Refining a nanobody against ribosome-binding factor A

A phenylalanine on a loop of ribosome-binding factor A, from Carboxydothermus hydrogenoformans, offers its aromatic ring to a nanobody. All structures and binding effects described here come from computation, not experiment.

The target sequence is: MRVLASHKHERTAQAIKEAVAAIISREVKDPRLGFVSVTKVDLARDLSQAKIYISVYGSEEDKKNSFIALNSAKGFIKGELASRVRLRIMPELYFVEDPSIEYGARIMEILEGLKKEAGENESES

The starting nanobody is: QVQLVESGGGVVQTGDSLMLSCTVSGHISGIRVYGWFRQTPRKQREFVAAINRGSPSTIYGNSVKGRFTVSRDNAKNMVYLRMNSLKPEDTAVYFCAVSEEGSTGGLSADEFDYWGQGTQVTVSS

This is the structural model for those sequences.
Amino acid sequence: MRVLASHKHERTAQAIKEAVAAIISREVKDPRLGFVSVTKVDLARDLSQAKIYISVYGSEEDKKNSFIALNSAKGFIKGELASRVRLRIMPELYFVEDPSIEYGARIMEILEGLKKEAGENESES
Amino acid sequence: QVQLVESGGGVVQTGDSLMLSCTVSGHISGIRVYGWFRQTPRKQREFVAAINRGSPSTIYGNSVKGRFTVSRDNAKNMVYLRMNSLKPEDTAVYFCAVSEEGSTGGLSADEFDYWGQGTQVTVSS
Repeated sequence: MRVLASHKHERTAQAIKEAVAAIISREVKDPRLGFVSVTKVDLARDLSQAKIYISVYGSEEDKKNSFIALNSAKGFIKGELASRVRLRIMPELYFVEDPSIEYGARIMEILEGLKKEAGENESES
Repeated sequence: QVQLVESGGGVVQTGDSLMLSCTVSGHISGIRVYGWFRQTPRKQREFVAAINRGSPSTIYGNSVKGRFTVSRDNAKNMVYLRMNSLKPEDTAVYFCAVSEEGSTGGLSADEFDYWGQGTQVTVSS
């Protein structure tokens, strides 16, 4: 309806995406969780729900186990999200498979290799 | 608090195979990912492979995919890198590393918390 509401809505969705990705990476400690990426957040206009699109590297079993882990951690993720993103209401989170990632997975692997080859390392002390 | 010791490096010929081992000890309960990196004098540290501690999920750098296999033995707290079809370009110091971060984001050296001292692999033509 309003262009200004659309821009704020998009910024909120992006903030949720970034926060959820960090929480999954650093705070979710379920051993069933594989190598995953948060690719997109689709936030309802009324903030009632957020679809968190997940790409999982590996087999169908890796995917199954990763979604079990994410759904088991949903309450924890919501709690951490509340402390990191200012929201008037906390949306219900739905973790969904990103159907488009299989088409782009080969390209992502190439880009990751180029990034790693050019990247900095700082582990020595 | 966590110690890593690599072994199995050496001098081999192009086309040979070699297996590296890494013993992980100390306070390992928070560890989520085992990784292998390599360093040459002319390039920055390059990601080689990673494996989840709690699942069979693996990921490989593009330069080694199809030739290298990462595996682990959780009962012995050991991580392995089997390197097949070695090329002179694989000549490097290989580092074992561990991360307390699980499933998303980077597999860059920045994301790994503890590092071994490295083992030299030299592949002659």

Numbering runs sequentially along each chain, with no antibody scheme. The ring belongs to target Phe35, and all three of the nanobody's binding loops, CDR1 to CDR3, touch it. Nearby on the target, Ser25 and Arg26 lie in a helix, and Val36 and Ser37 in a strand. Each trial edits the nanobody and is compared with the incumbent, the best design so far.

The first trial changes Ile59 to Met in CDR2 and Thr104 to Asn in CDR3, and is predicted to be harmless but no gain. Met59 covers target Phe35 and Tyr57 as isoleucine does. Asn104 gives up threonine's packing on target Ile24, Ser25 and Val36 for glancing contacts, while in a shifted pose binder Gly105 gains a backbone hydrogen bond with target Val36. Loss and gain may cancel. The starting design remains the incumbent.

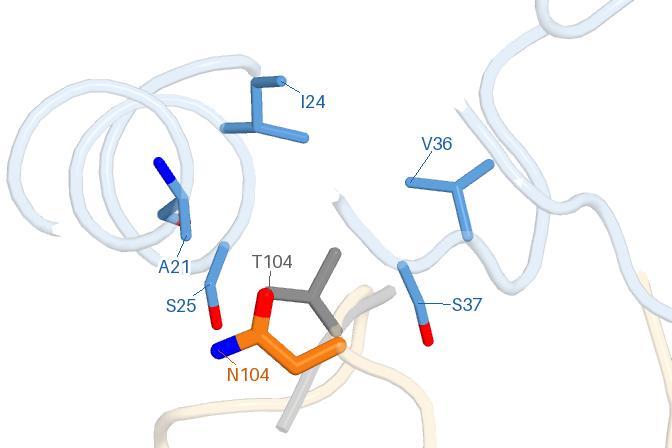
Thr104 to Asn near target Ile24, Ser25 and Val36, with the old side chain gray, the new one orange and target residues blue. Throughout, dashed lines are the polar contacts of just the one model drawn; the text counts only contacts that most of the models share.

Arg32 to Tyr in CDR1, with Ile51 to Gln in CDR2, is predicted to bind more weakly. Binder Arg32 hydrogen-bonds to the backbone of target Val28 and lies against target Lys29, while Ile51 only grazes target Phe35. The variant has no reliable pose, and either edit could be responsible.

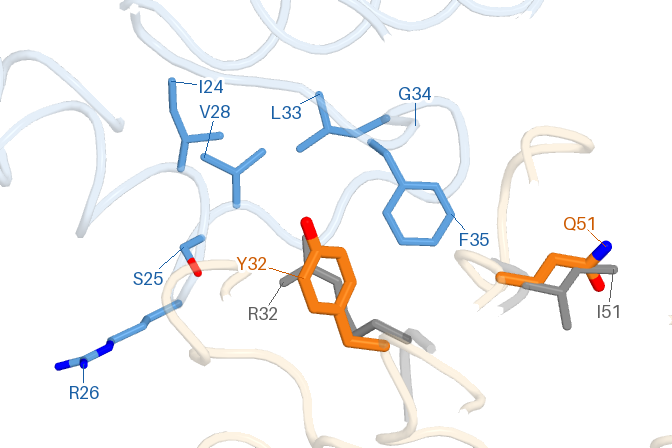
Arg32 to Tyr and Ile51 to Gln, overlaid on the earlier pose, near target Val28 and Phe35.

Gly102 to Ile, in CDR3, is predicted to bind much more tightly. Isoleucine keeps glycine's backbone hydrogen bond with target Ser25, adds another to that residue, and packs against target Ser25 and Leu33. The pose shifts, and the backbone of binder Thr104 bonds to target Ser37. A branched hydrophobic side chain probably fills empty space and stiffens the loop. This design becomes the incumbent.

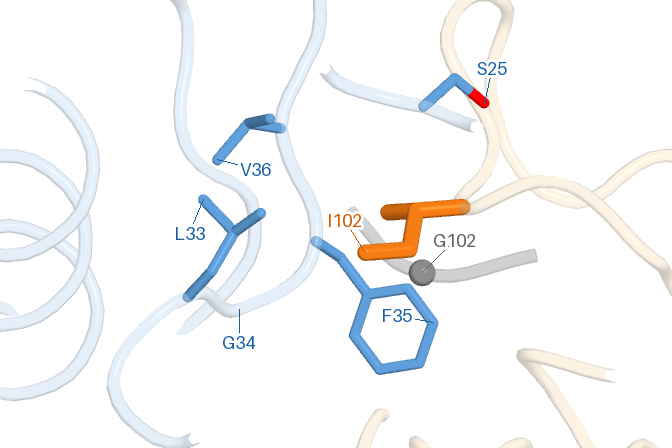
Gly102 to Ile beside target Ser25 and Leu33.

With Gly54 to Asn in CDR2 and Glu100 to Leu in CDR3, the nanobody is more likely to bind, by the model. Gly54 only brushes target Pro31, whereas Asn54 rests against target Lys29. Leu100 forfeits a salt bridge with target Arg26, but binder Arg32 now packs on that arginine. The new packing may outweigh the lost charge pair, though neither edit can be credited alone. Both are carried forward.

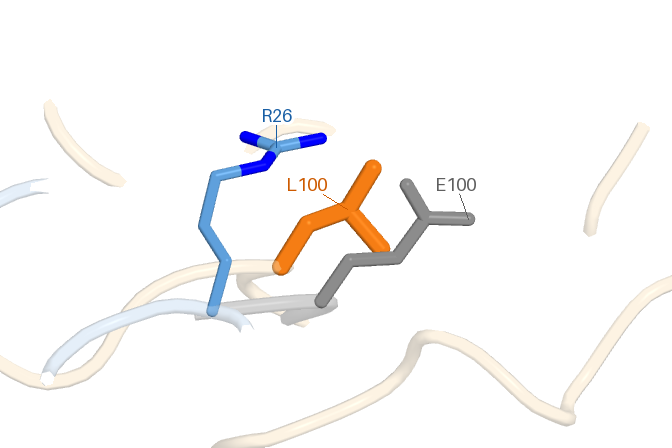
Glu100 to Leu beside target Arg26.

Val33 to Leu in CDR1 and Glu101 to Leu in CDR3 are together predicted to be very harmful. Val33 sits against target Phe35, and Glu101 forms a salt bridge with target Arg26. No dependable pose emerges. Leucine cannot pair with a charge, and at position 33 it may crowd the ring.

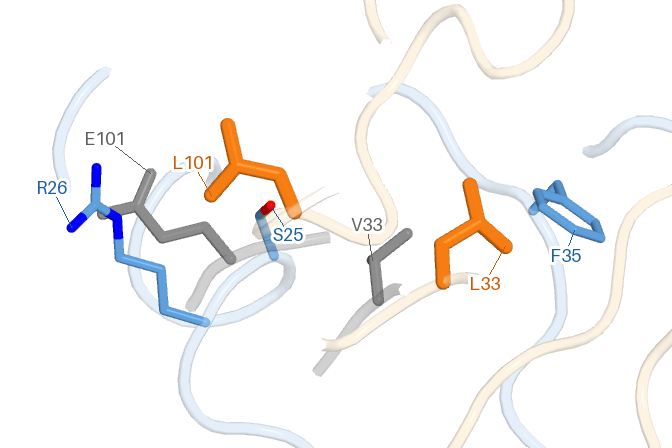
Val33 to Leu and Glu101 to Leu near target Ser25, Arg26 and Phe35.

Changing Pro56 to Val and Ser57 to Tyr, both in CDR2, leaves the design far less likely to bind, by the model. Pro56 lightly touches target Pro31, and Ser57 lies against target Phe35. The variant's placement is uncertain; tyrosine may be too bulky, or the loop may need proline's rigidity.

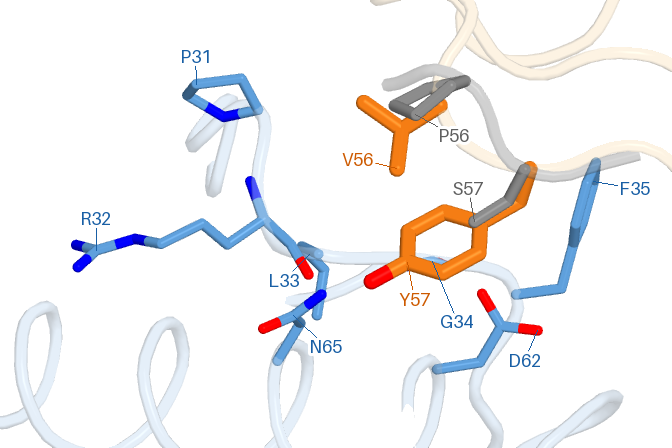
Pro56 to Val and Ser57 to Tyr, overlaid on the earlier pose, near target Pro31 and Phe35.

Asn52 to Thr, in CDR2, is predicted to bind more weakly. Both side chains pack on target Phe35, but only asparagine hydrogen-bonds to the backbone of target Leu33, probably because its amide reaches farther. The pose shifts: binder Ser57 gains a bond to target Asp62, while binder Arg32 and Ser55 lose their packing on target Arg26 and Pro31, respectively.

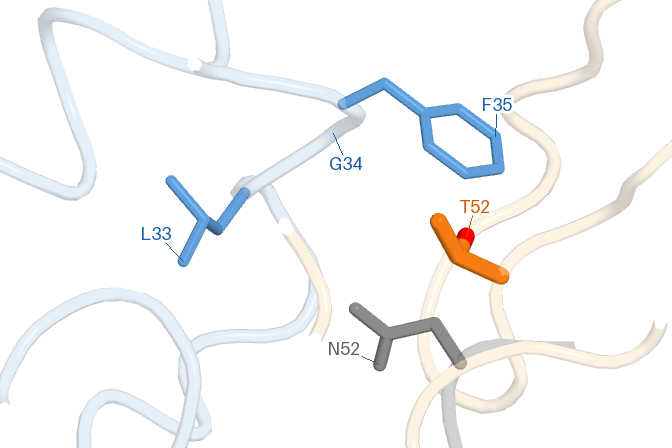
Asn52 to Thr beside target Leu33, Gly34 and Phe35.

Ser108 to Asn and Phe112 to Tyr, both in CDR3, are predicted to be helpful. Neither position touches the target steadily, before or after. Binder Thor104 aside, the contacts stay put: that threonine trades packing on target Phe35 for target Ser37 and Val56. The effect is presumably indirect, through the loop's shape. Both edits join the incumbent.

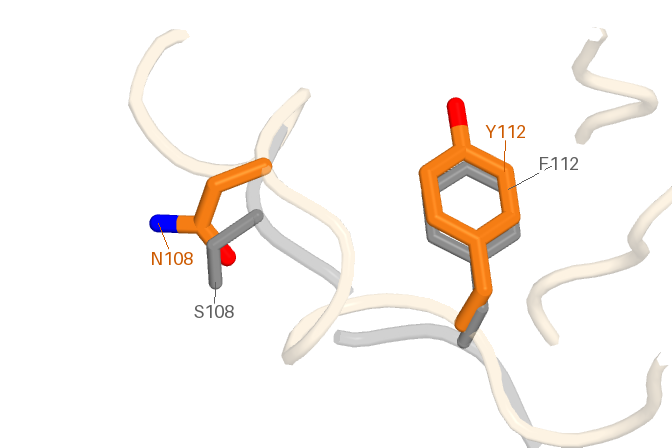
Ser108 to Asn and Phe112 to Tyr, with no target residue close enough to draw.

For Ala50 to Met, in CDR2, much weaker binding is predicted. Alanine just touches target Phe35, and with methionine no trustworthy pose is found. A light contact need not mean spare room, and the longer side chain probably intrudes on the ring.

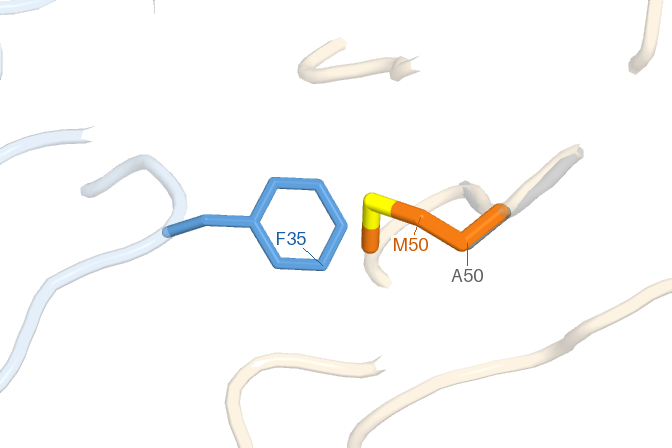
Ala50 to Met, overlaid on the earlier pose, beside target Phe35.

Leu100 to Glu with Ser103 to Thr, both in CDR3, is predicted to be harmful. Glu100 restores the salt bridge to target Arg26. Thr103, like serine, skims target Phe35, Val36 and Ser37, and also brushes target Ser25. The contacts do not explain the decline, but regaining a salt bridge evidently guarantees nothing.

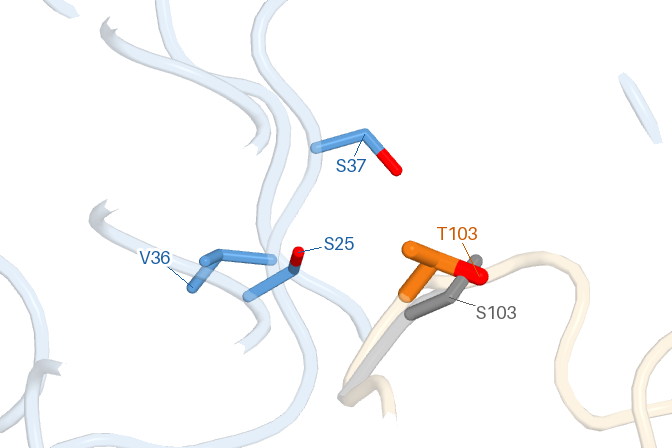
Ser103 to Thr near target Ser25, Val36 and Ser37.

Ser29 to Ala in CDR1 and Ile102 to Glu in CDR3 make binding far less likely, by the model. Binder Ser29 only grazes target Lys29, while Ile102 shares a backbone hydrogen bond with target Ser25. The variant lacks a credible pose. Burying a charge where isoleucine sat is a plausible cause, although the edits are not separated.

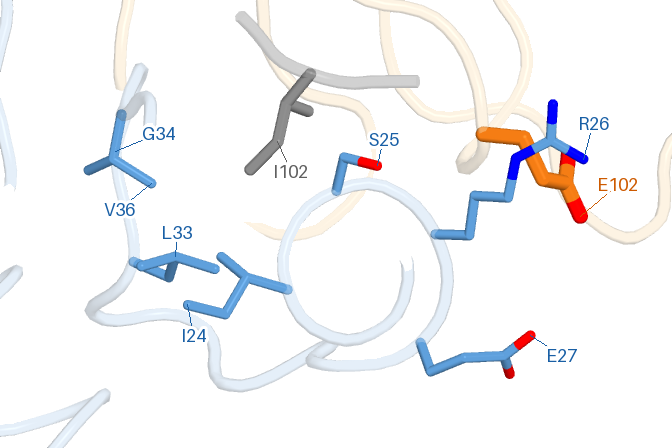
Ile102 to Glu, overlaid on the earlier pose, near target Ser25 and Leu33.

Arg32 to Tyr, now alone in CDR1, is predicted to bind far more weakly. In the incumbent, this arginine hydrogen-bonds to the backbone of target Ser25, Arg26 and Val28, and packs on target Arg26 and Lys29. With tyrosine the pose is unresolved. A rigid ring with one hydroxyl presumably cannot replace a flexible side chain that donates hydrogen bonds in several directions.

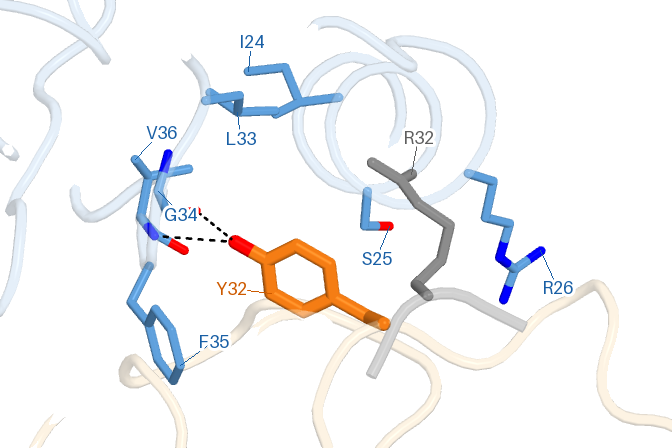
Arg32 to Tyr near target Ser25 and Arg26.

Leu100 to Ile, in CDR3, is predicted to be very harmful. Both isomers make only faint contact with target Ser25 and Arg26, so the contacts offer no explanation. Isoleucine branches closer to the backbone and may disturb the loop's conformation.

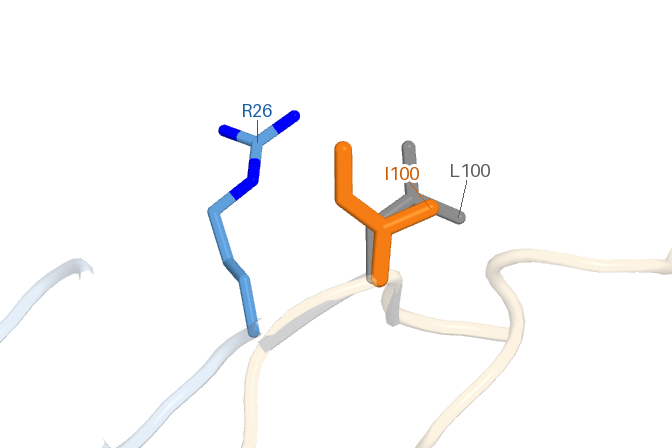
Leu100 to Ile beside target Arg26, with the old binder overlaid on the new pose.

Glu101 to Asp and Gly105 to Pro, both in CDR3, give a design predicted to bind more weakly. The shorter Asp101 hydrogen-bonds to target Ser25 but loses the salt bridge with target Arg26. Gly105 skims target Ser37, whereas Pro105 packs on target Tyr103, and binder Leu107 reaches target Ile107 and Ile110. These gains apparently fail to offset the losses, which include binder Thr104's hold on target Val36 and Ser37.

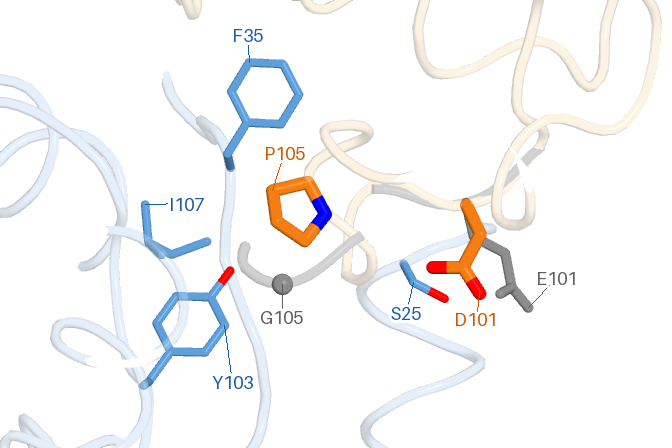
Glu101 to Asp and Gly105 to Pro near target Ser25, Tyr103 and Ile107, with the old binder overlaid on the new pose.

Pairing Arg32 to Tyr in CDR1 with Ile59 to Thr in CDR2 is predicted to weaken binding greatly. The edits remove arginine's grip on the target backbone and shrink the side chain covering target Phe35 and Tyr57. No firm pose results, as with Tyr32 alone, so this says little about threonine.

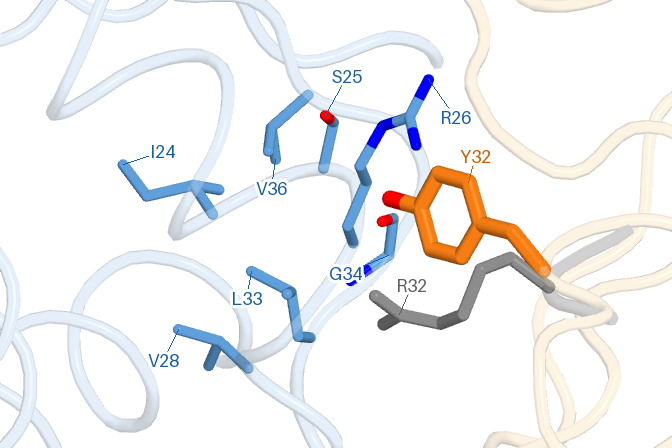
Arg32 to Tyr, overlaid on the earlier pose, near target Ser25, Arg26 and Val28.

Ile59 to Phe in CDR2, with Ser103 to Gly in CDR3, is much less likely to bind, by the model. Ile59 packs on target Phe35 and Tyr57, and Ser103 skims the target strand at Val36 and Ser37. The variant cannot be placed with confidence. Phenylalanine may be too wide, or glycine may loosen the loop.

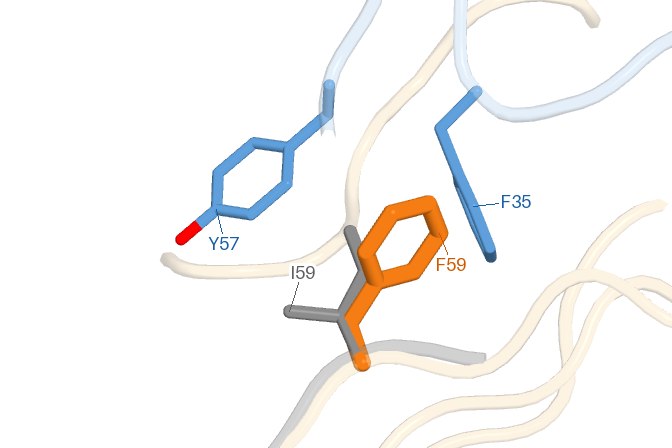
Ile59 to Phe, overlaid on the earlier pose, beside target Phe35 and Tyr57.

Ile59 to Thr in CDR2 and Leu100 to Gln in CDR3 are predicted to bind much more weakly. Thr59 still meets target Phe35 and Tyr57, and Gln100 still grazes target Ser25 and Arg26. Some hydrogen bonds appear elsewhere, but binder Arg32, Asn54 and Glu101 lose packing on target Arg26, Lys29 and Ser25, respectively. The more polar pair may seat the loops less snugly.

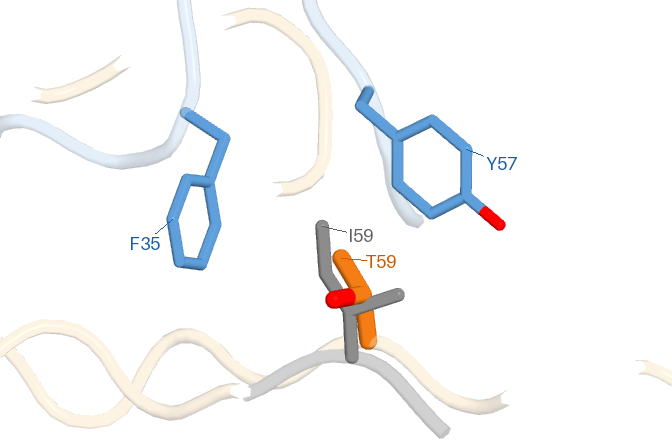
Ile59 to Thr beside target Phe35 and Tyr57.

The best design carries Gly54 to Asn, Glu100 to Leu, Gly102 to Ile, Ser108 to Asn and Phe112 to Tyr. It has a confidently modelled interface and is predicted to bind far more tightly than the start.

Its sequence is: QVQLVESGGGVVQTGDSLMLSCTVSGHISGIRVYGWFRQTPRKQREFVAAINRNSPSTIYGNSVKGRFTVSRDNAKNMVYLRMNSLKPEDTAVYFCAVSLEISTGGLNADEYDYWGQGTQVTVSS

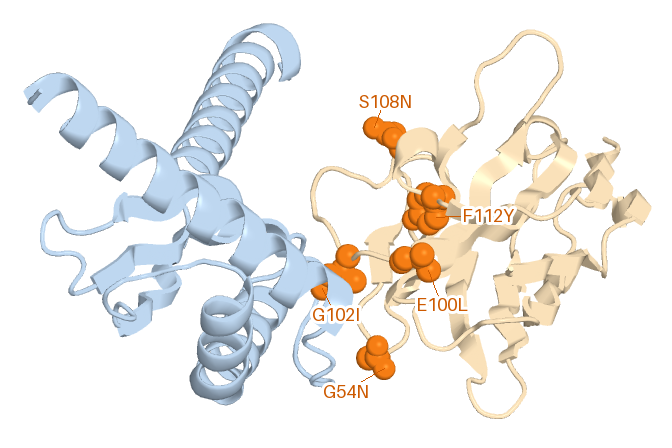
The final complex, with the target pale blue, the binder pale orange and side chains that differ from the start as orange spheres.

The predictions favor a binder that surrounds target Phe35 with modest side chains: Val33, Ala50, Asn52 and Ser57, plus an aliphatic residue at 59 that also covers target Tyr57. They favor hydrogen bonds to the target's exposed backbone, from binder Arg32 to target Ser25, Arg26 and Val28, and from binder Asn52 to target Leu33 and Gly34. In CDR3, they favor Glu101 reaching target Arg26, hydrophobic Ile102 beside target Ser25, Thr104 against target Val36 and Ser37, and leucine at 100 despite its light contact. They argue against extra bulk around the target's ring, tyrosine at binder position 32, threonine at 52, isoleucine at 100 and, less certainly, a charge at 102 or a shorter or uncharged side chain at 101.